# Minibinder changes against a Pseudomonadota DNA-binding protein

An asparagine near the end of a target helix stands out at this site, with its side chain and backbone both available for hydrogen bonds beside a largely nonpolar surface. The target is a DNA-binding protein from Pseudomonadota, possibly a single domain of it, and the binder is a helical minibinder of 74 residues. All structures and binding outcomes here are computed, and none has been measured.

Target sequence: MDIPTYITLSEARNELSSIGVVLSDRQIKRAADKDAQGKRKLPFFVDPLTGTLKIEKGALVAAYRKLQVEAENNLQE

Starting binder sequence: MSRAAQIAILAYLQFLAAIGDPPDEETYRELSRRYGEENARRAMRRFRRIWRKYVSDAELAEAFERLLRRASGQ

Predicted structure:
């Protein structure tokens, strides 16, 4: 039974860097921002206690793994 | 060649496209250094065929088009 770990935008950038995904501060901020359709590319949310953006660590890893599956499928076409 | 490396590179390129931040020449050099030039070239070749499904903004699509033309000449 896993306890969720909620991390900040800066911590998420560090987490991605540890698996070889190097993003600038601007790039991670863009990934967390809402686009014109109100969607975020990474599933960040506003923490109601602090008012800051947070993401669950497992959700971050899952989002990146989904991109890898998509890339694998694209290479097979 | 390394299929895993090509998947890693392509996933990264897809992500950059999705957040509207087109990869530049330095990005391609770093990927080539890290994963090997052939792996980066093959991933980039595939990316050129599929990038539009990750970019919905027309102005960003034109910026990507210009960048991808330069990369194919380099």
């Amino acid at each position: 039974m896993d306890i969720p770990t909620y991390i900040t935008l800066s911590e998420a950038r560090n987490e991605l860097s540890s698996i070889g995904v190097v993003l600038s501060d601007r790039q991670i901020k863009r990934a967390a921002d809402k686009d014109a359709q109100g969607k975020r590319k990474l599933p960040f949310f506003v923490d109601p206690l602090t008012g800051t953006l947070k993401i669950e660590k497992g959700a971050l890893v899952a989002a990146y793994r989904k991109l890898q599956v998509e890339a694998e499928n694209n290479l097979q076409e | 060649m390394s299929r895993a490396a090509q998947i890693a590179i392509l996933a990264y390129l897809q992500f950059l496209a999705a957040i509207g931040d087109p990869p530049d020449e330095e990005t391609y050099r770093e990927l080539s250094r890290r994963y090997g030039e052939e792996n980066a070239r093959r991933a980039m070749r595939r990316f050129r065929r599929i990038w539009r499904k990750y970019v919905s903004d027309a102005e960003l699509a034109e910026a990507f088009e210009r960048l991808l033309r330069r990369a194919s000449g380099q």

Each mutant is made from the working design, meaning the best so far, and compared with it. Changes carry forward only where stated. Changed residues always belong to the binder.

1. Histidine goes in place of Phe15, which rests against target Leu23, Ala31, Leu42 and Leu67, and threonine in place of Ile50, which touches target Asn74. Predicted target binding is greatly diminished, and no reliable pose emerges. A polar ring probably suits this nonpolar patch poorly, though the threonine may contribute.

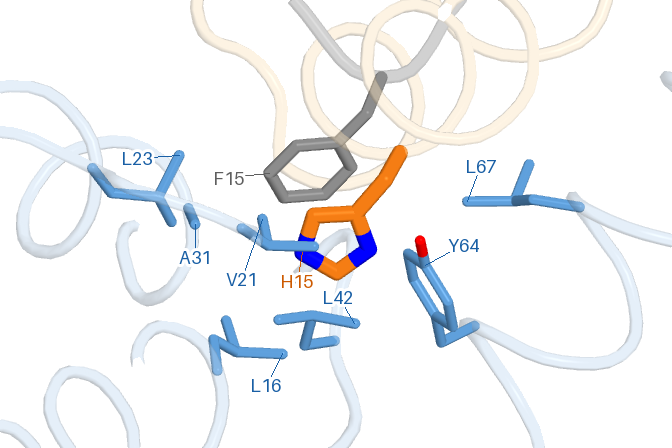
Histidine (orange) in place of Phe15 (gray), with target residues in blue, including Leu23, Ala31, Leu42 and Leu67. These views use one predicted model apiece and draw its polar contacts as dashes; only those that persist from model to model count as bonds in the text.

2. This mutant has phenylalanine in place of Gln6, which grazes target Leu75, and arginine in place of Phe15 at the nonpolar patch. Carrying both, the binder is predicted to bind far worse than the working design. It has no dependable placement on the target, plausibly because burying a charge among leucines is costly.

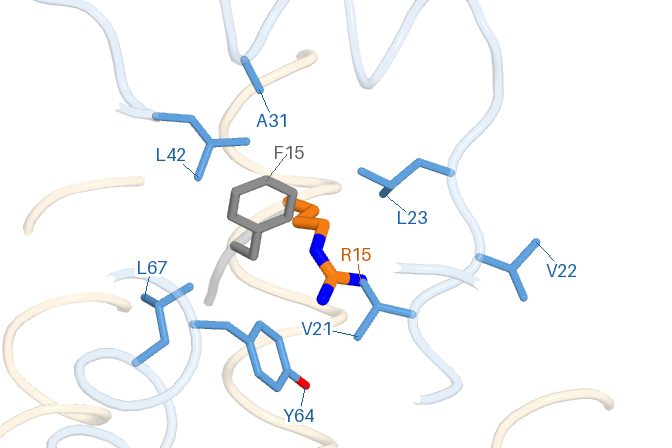
Arginine in place of Phe15, overlaid on the earlier design's pose near target Leu23, Leu42, Tyr64 and Leu67.

3. Glutamate goes in place of Tyr12, which lies against target Val21 and hydrogen-bonds to the target's Val22 backbone, and lysine in place of Trp51, which has no lasting target contact. Due to these changes, the modelled interaction is severely undermined, leaving the pose uncertain. Glutamate may cover the valine poorly, and losing the tryptophan could disturb the binder's own fold.

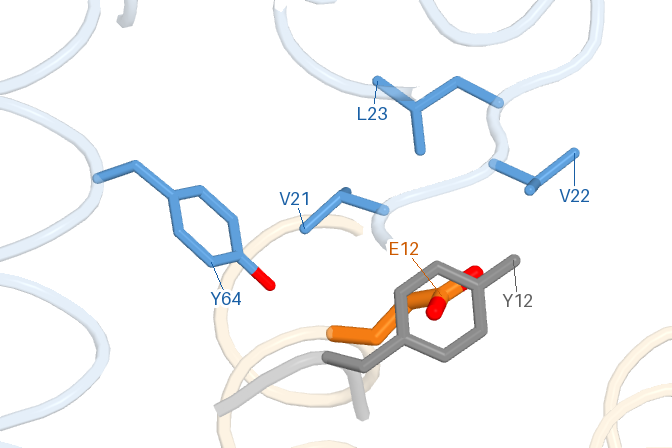
Glutamate in place of Tyr12, with target Val21, Val22, Leu23 and Tyr64.

4. The mutant has glutamate in place of Asp21, a loop residue that forms a salt bridge with target Arg26 and a hydrogen bond with target Gln27. It also has lysine in place of Arg46, which contacts target Asn74 and Leu75 from helix 3. Predicted target binding is preserved. Glu21 pairs with target Arg26 and Arg30 but loses the hydrogen bond, while Lys46 keeps the old contacts and adds a salt bridge to target Glu77. These extra charge pairs may gain little because water competes for them, and neither change is kept.

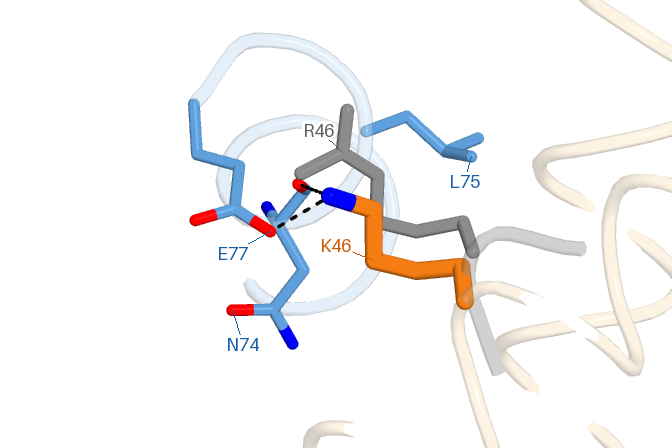
Lysine in place of Arg46, with target Asn74, Leu75 and Glu77.

5. Tryptophan goes in place of Gln6, at the edge of target Leu75, and isoleucine in place of Phe15, which sits against the target's leucine patch. Carrying this pair, the binder is expected to bind far worse than the working design, and no credible pose results. Isoleucine is nonpolar, so its branching next to the backbone may be at fault, or else the bulky tryptophan.

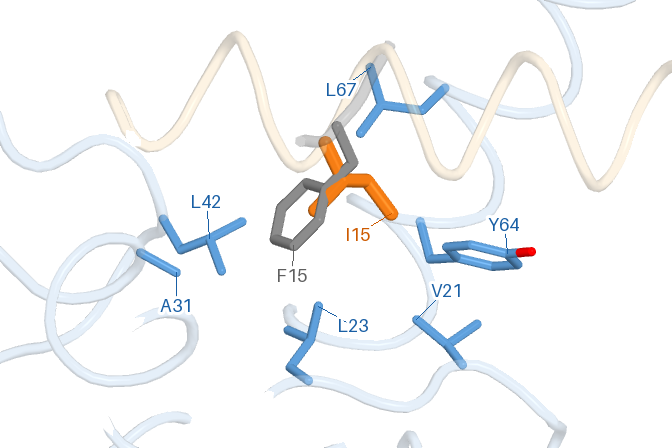
Isoleucine in place of Phe15, with target Leu23, Ala31, Leu42 and Leu67.

6. Leucine goes in place of Phe15 at the same patch, and lysine in place of Arg46, beside target Asn74 and Leu75. Due to these changes, the predicted interaction is reinforced, and this mutant becomes the working design. Leu15 keeps target Leu23 and Leu67 and trades Ala31 and Leu42 for Tyr64. Lys46 hydrogen-bonds to the target backbone at Asn74 and Glu77. Binder Gln6 settles against target Leu75, while binder Tyr54 loses its bond to target Asn74. Lysine brings no evident gain in mutant 4, so a better fit of leucine is the likelier explanation, although neither change is tested alone.

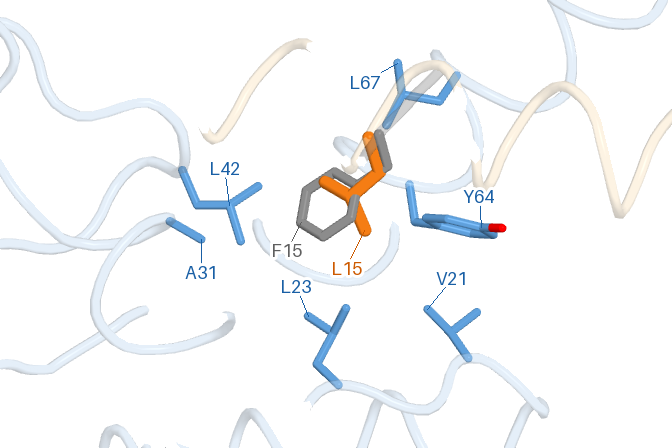
Leucine in place of Phe15, with target Leu23, Ala31, Leu42, Tyr64 and Leu67.

7. The mutant has isoleucine in place of Leu15, which touches target Leu23, Tyr64 and Leu67, and asparagine in place of Lys53, which hydrogen-bonds to target Asn74. Computed target binding is sharply diminished, with no trustworthy pose. Together with mutant 5, this suggests that shape matters at position 15 as well as nonpolar character, though shortening residue 53 could also cost its bond.

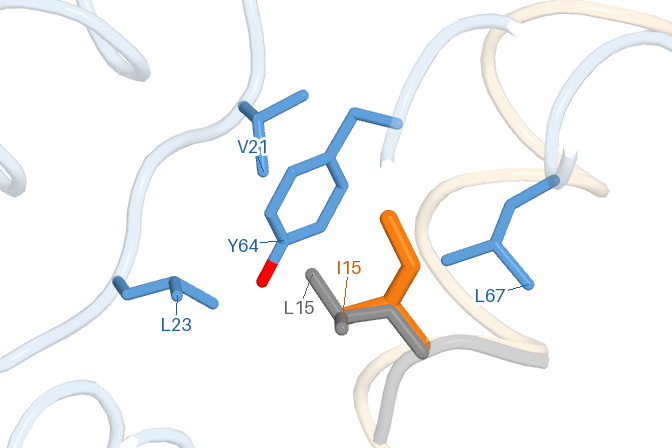
Isoleucine in place of Leu15, with target Val21, Leu23, Tyr64 and Leu67.

8. Tyrosine goes in place of both Ile19, which nestles against target Gln27, Arg30 and Ala31, and Ser56, which brushes target Gln37. Carrying these tyrosines, the binder is predicted to bind far worse than the working design. Tyr19 touches target Ala31 and Lys41 and forms a backbone hydrogen bond with the former, but leaves Gln27 and Arg30. Tyr56 finds no steady partner. Target Gln27 gains contact with binder Leu16 and loses its bond to binder Asp21. The ring may be too large for the space isoleucine fills.

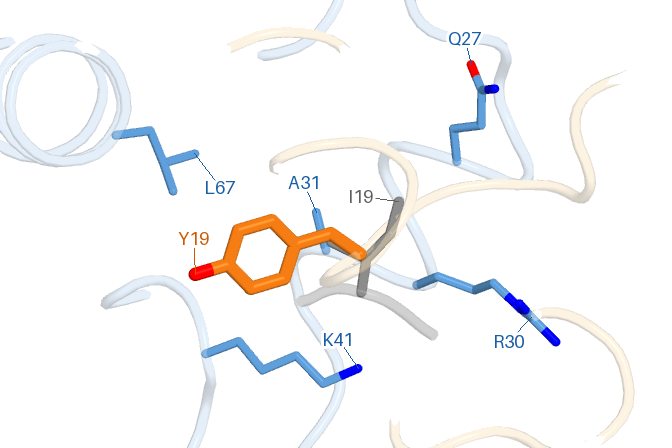
Tyrosine in place of Ile19, with target Gln27, Arg30, Ala31 and Lys41.

9. Valine goes in place of Ile7, which lies on target Glu72 and Leu75, and alanine in place of Ile19, which meets target Gln27, Arg30 and Ala31. Due to this pair, the modelled interaction is undermined. Val7 keeps the same partners, whereas Ala19 makes no lasting contact and binder Asp21 loses its salt bridge to target Arg26. Lost packing at position 19 seems the likelier cause.

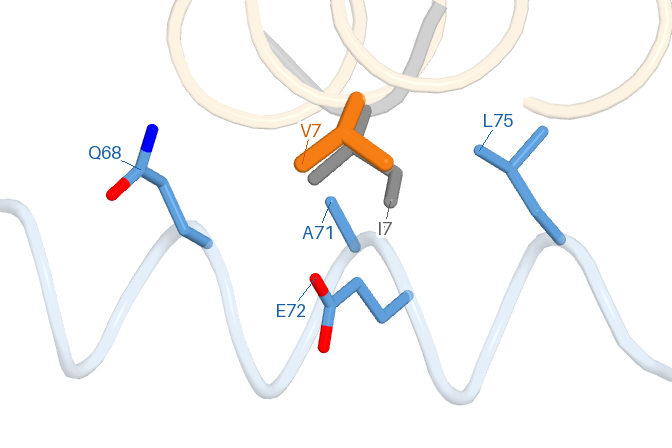
Valine in place of Ile7, with the old binder overlaid on the new pose near target Gln68, Ala71, Glu72 and Leu75.

10. The mutant has arginine in place of Lys46, which bonds to the target backbone at Asn74 and Glu77, and arginine in place of the binder's own Leu67, which has no steady target contact. Predicted target binding is preserved, and the working design stays as it is. Arg46 makes the same backbone bonds and Arg67 remains uninvolved. Binder Lys53 gains a salt bridge to target Glu77 as binder Arg3 leaves target Leu75. Either long, positive side chain appears to serve at position 46.

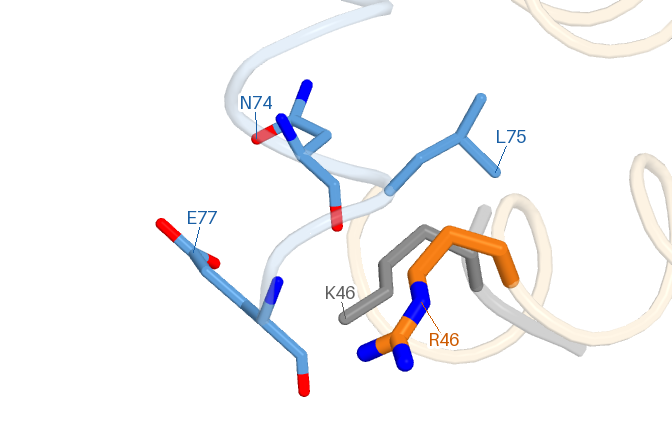
Arginine in place of Lys46, with target Asn74, Leu75 and Glu77.

11. Phenylalanine goes in place of Leu10, which touches target Ala71 and Leu75, and leucine in place of Ala11, which faces target Leu67 and Gln68. Carrying both, the binder is expected to bind far worse than the working design. No convincing pose is found. Binder helix 1 probably runs too close to the target helix to accept one or both larger side chains.

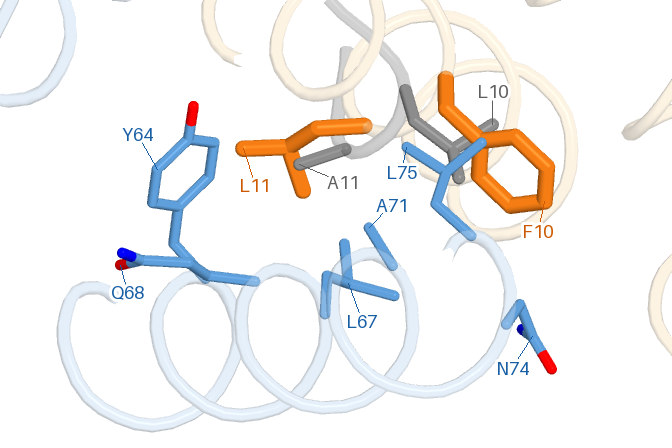
Phenylalanine in place of Leu10 and leucine in place of Ala11, with target Leu67, Gln68, Ala71 and Leu75.

12. Valine goes in place of Ala18, which just reaches target Lys41, and isoleucine in place of Leu60, a helix 4 residue without regular target contact. Due to these changes, the predicted interaction is reinforced, and both enter the working design. Each new side chain only skims target Lys41, with Val18 also grazing target Leu67. Elsewhere, binder Ala11 meets target Tyr64, the backbone of binder Ile19 bonds to target Lys41, and binder Tyr54 regains its bond to target Asn74. The benefit may come indirectly, from how the helices sit, and cannot be assigned to either change.

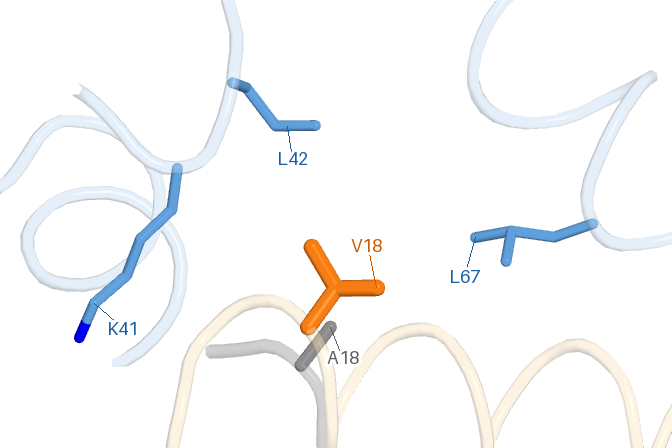
Valine in place of Ala18, with target Lys41, Leu42 and Leu67.

13. The mutant has valine in place of Ile9 and glutamine in place of Thr27, and neither old residue consistently touches the target. Computed target binding is diminished. The new glutamine hydrogen-bonds to target Gln27, while binder Asp21 loses its bond to that residue and merely rests against it. One bond thus seems to displace another, and the smaller valine might loosen the binder's internal packing.

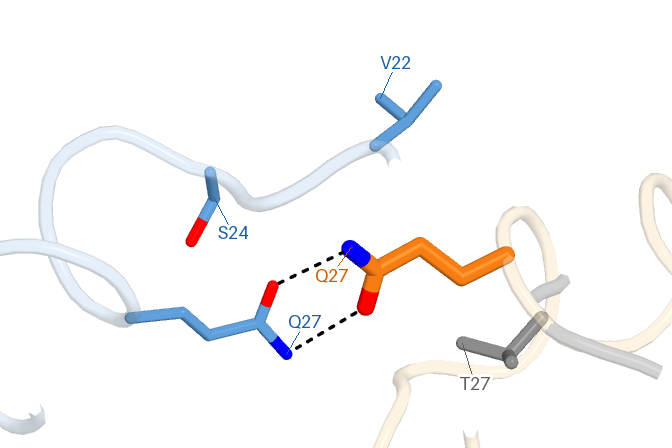
Glutamine in place of Thr27, with the old binder overlaid on the new pose near target Val22, Ser24 and Gln27.

14. Glutamate goes in place of Asp21, which hydrogen-bonds to target Gln27, and glutamine in place of Thr27, which has no steady target partner. Carrying both, the binder is predicted to bind worse than the working design. Glu21 gives up that bond but forms salt bridges with target Arg26 and Arg30, and the new glutamine bonds to the target's Gln27 and Val22 backbone. Binder Leu16 and Ile19 also gain packing. These contacts do not explain the decline, although the glutamine is shared with mutant 13.

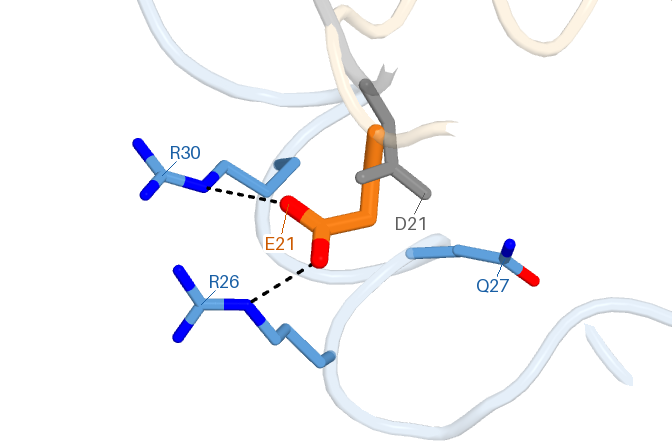
Glutamate in place of Asp21, with target Arg26, Gln27 and Arg30.

15. Arginine goes in place of Tyr54, which lies against target Leu67 and Glu70 and hydrogen-bonds to target Glu70 and Asn74. Lysine goes in place of Asp57, which lightly touches target Ala36. Due to these changes, the modelled interaction is badly undermined. Neither new residue holds a target contact, although binder Arg3 gains a bond to the backbone of target Leu75. Losing tyrosine's combination of ring packing and hydrogen bonding is the probable cost.

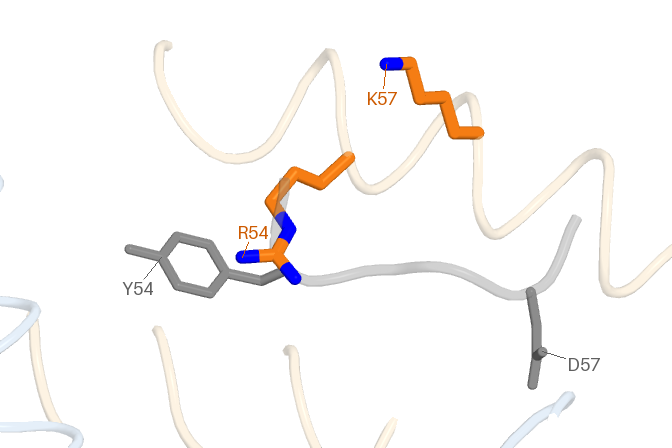
Arginine in place of Tyr54 and lysine in place of Asp57, with no target residue near enough to be drawn.

16. The mutant has phenylalanine in place of Tyr12, which covers target Val21 and Leu23 and bonds to the target's Val22 backbone, and valine in place of Ile50, next to target Asn74. Predicted target binding is diminished. Both new residues keep their packing partners, but Phe12 lacks the hydroxyl for the backbone bond. That loss is a likely cause, though the shorter valine may share in it.

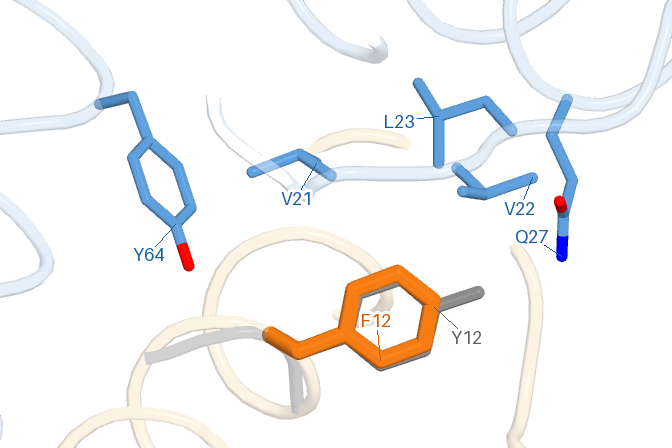
Phenylalanine in place of Tyr12, with target Val21, Val22, Leu23, Gln27 and Tyr64.

The best design overall is mutant 12, which differs from the start by Leu15, Val18, Lys46 and Ile60. It is predicted to bind far better than the starting design, with a confidently modelled interface.

Final binder sequence: MSRAAQIAILAYLQLLAVIGDPPDEETYRELSRRYGEENARRAMRKFRRIWRKYVSDAEIAEAFERLLRRASGQ

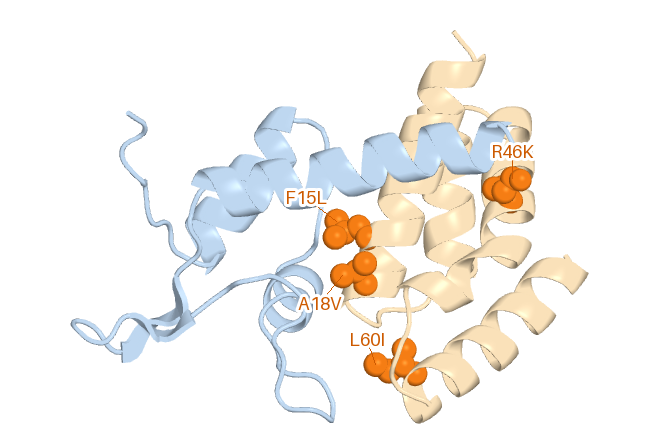
The whole final complex, with the target pale blue, the binder pale orange and side chains that differ from the start as orange spheres.

The predictions favor a closely fitted, mostly nonpolar helix 1. Binder Ile7, Leu10 and a small Ala11 follow the target helix, Leu15 meets target Leu23, Tyr64 and Leu67, and a medium-sized Ile19 lies against target Gln27, Arg30 and Ala31. Tyrosines at binder positions 12 and 54 supply both packing and hydrogen bonds. Target Asn74 takes bonds from binder Gln14, Lys53 and Tyr54, and its backbone from lysine or arginine at position 46. Binder Val18 and Ile60 are favored as a pair.

Because every mutant carries two changes, what to avoid at any single position is an inference. The predictions argue against polar or beta-branched residues at binder position 15, added bulk at 10 and 11 together, much larger or smaller residues at 19, glutamine at 27, and replacing either interface tyrosine. Extra salt bridges around the edge of the site bring no evident gain in predicted binding.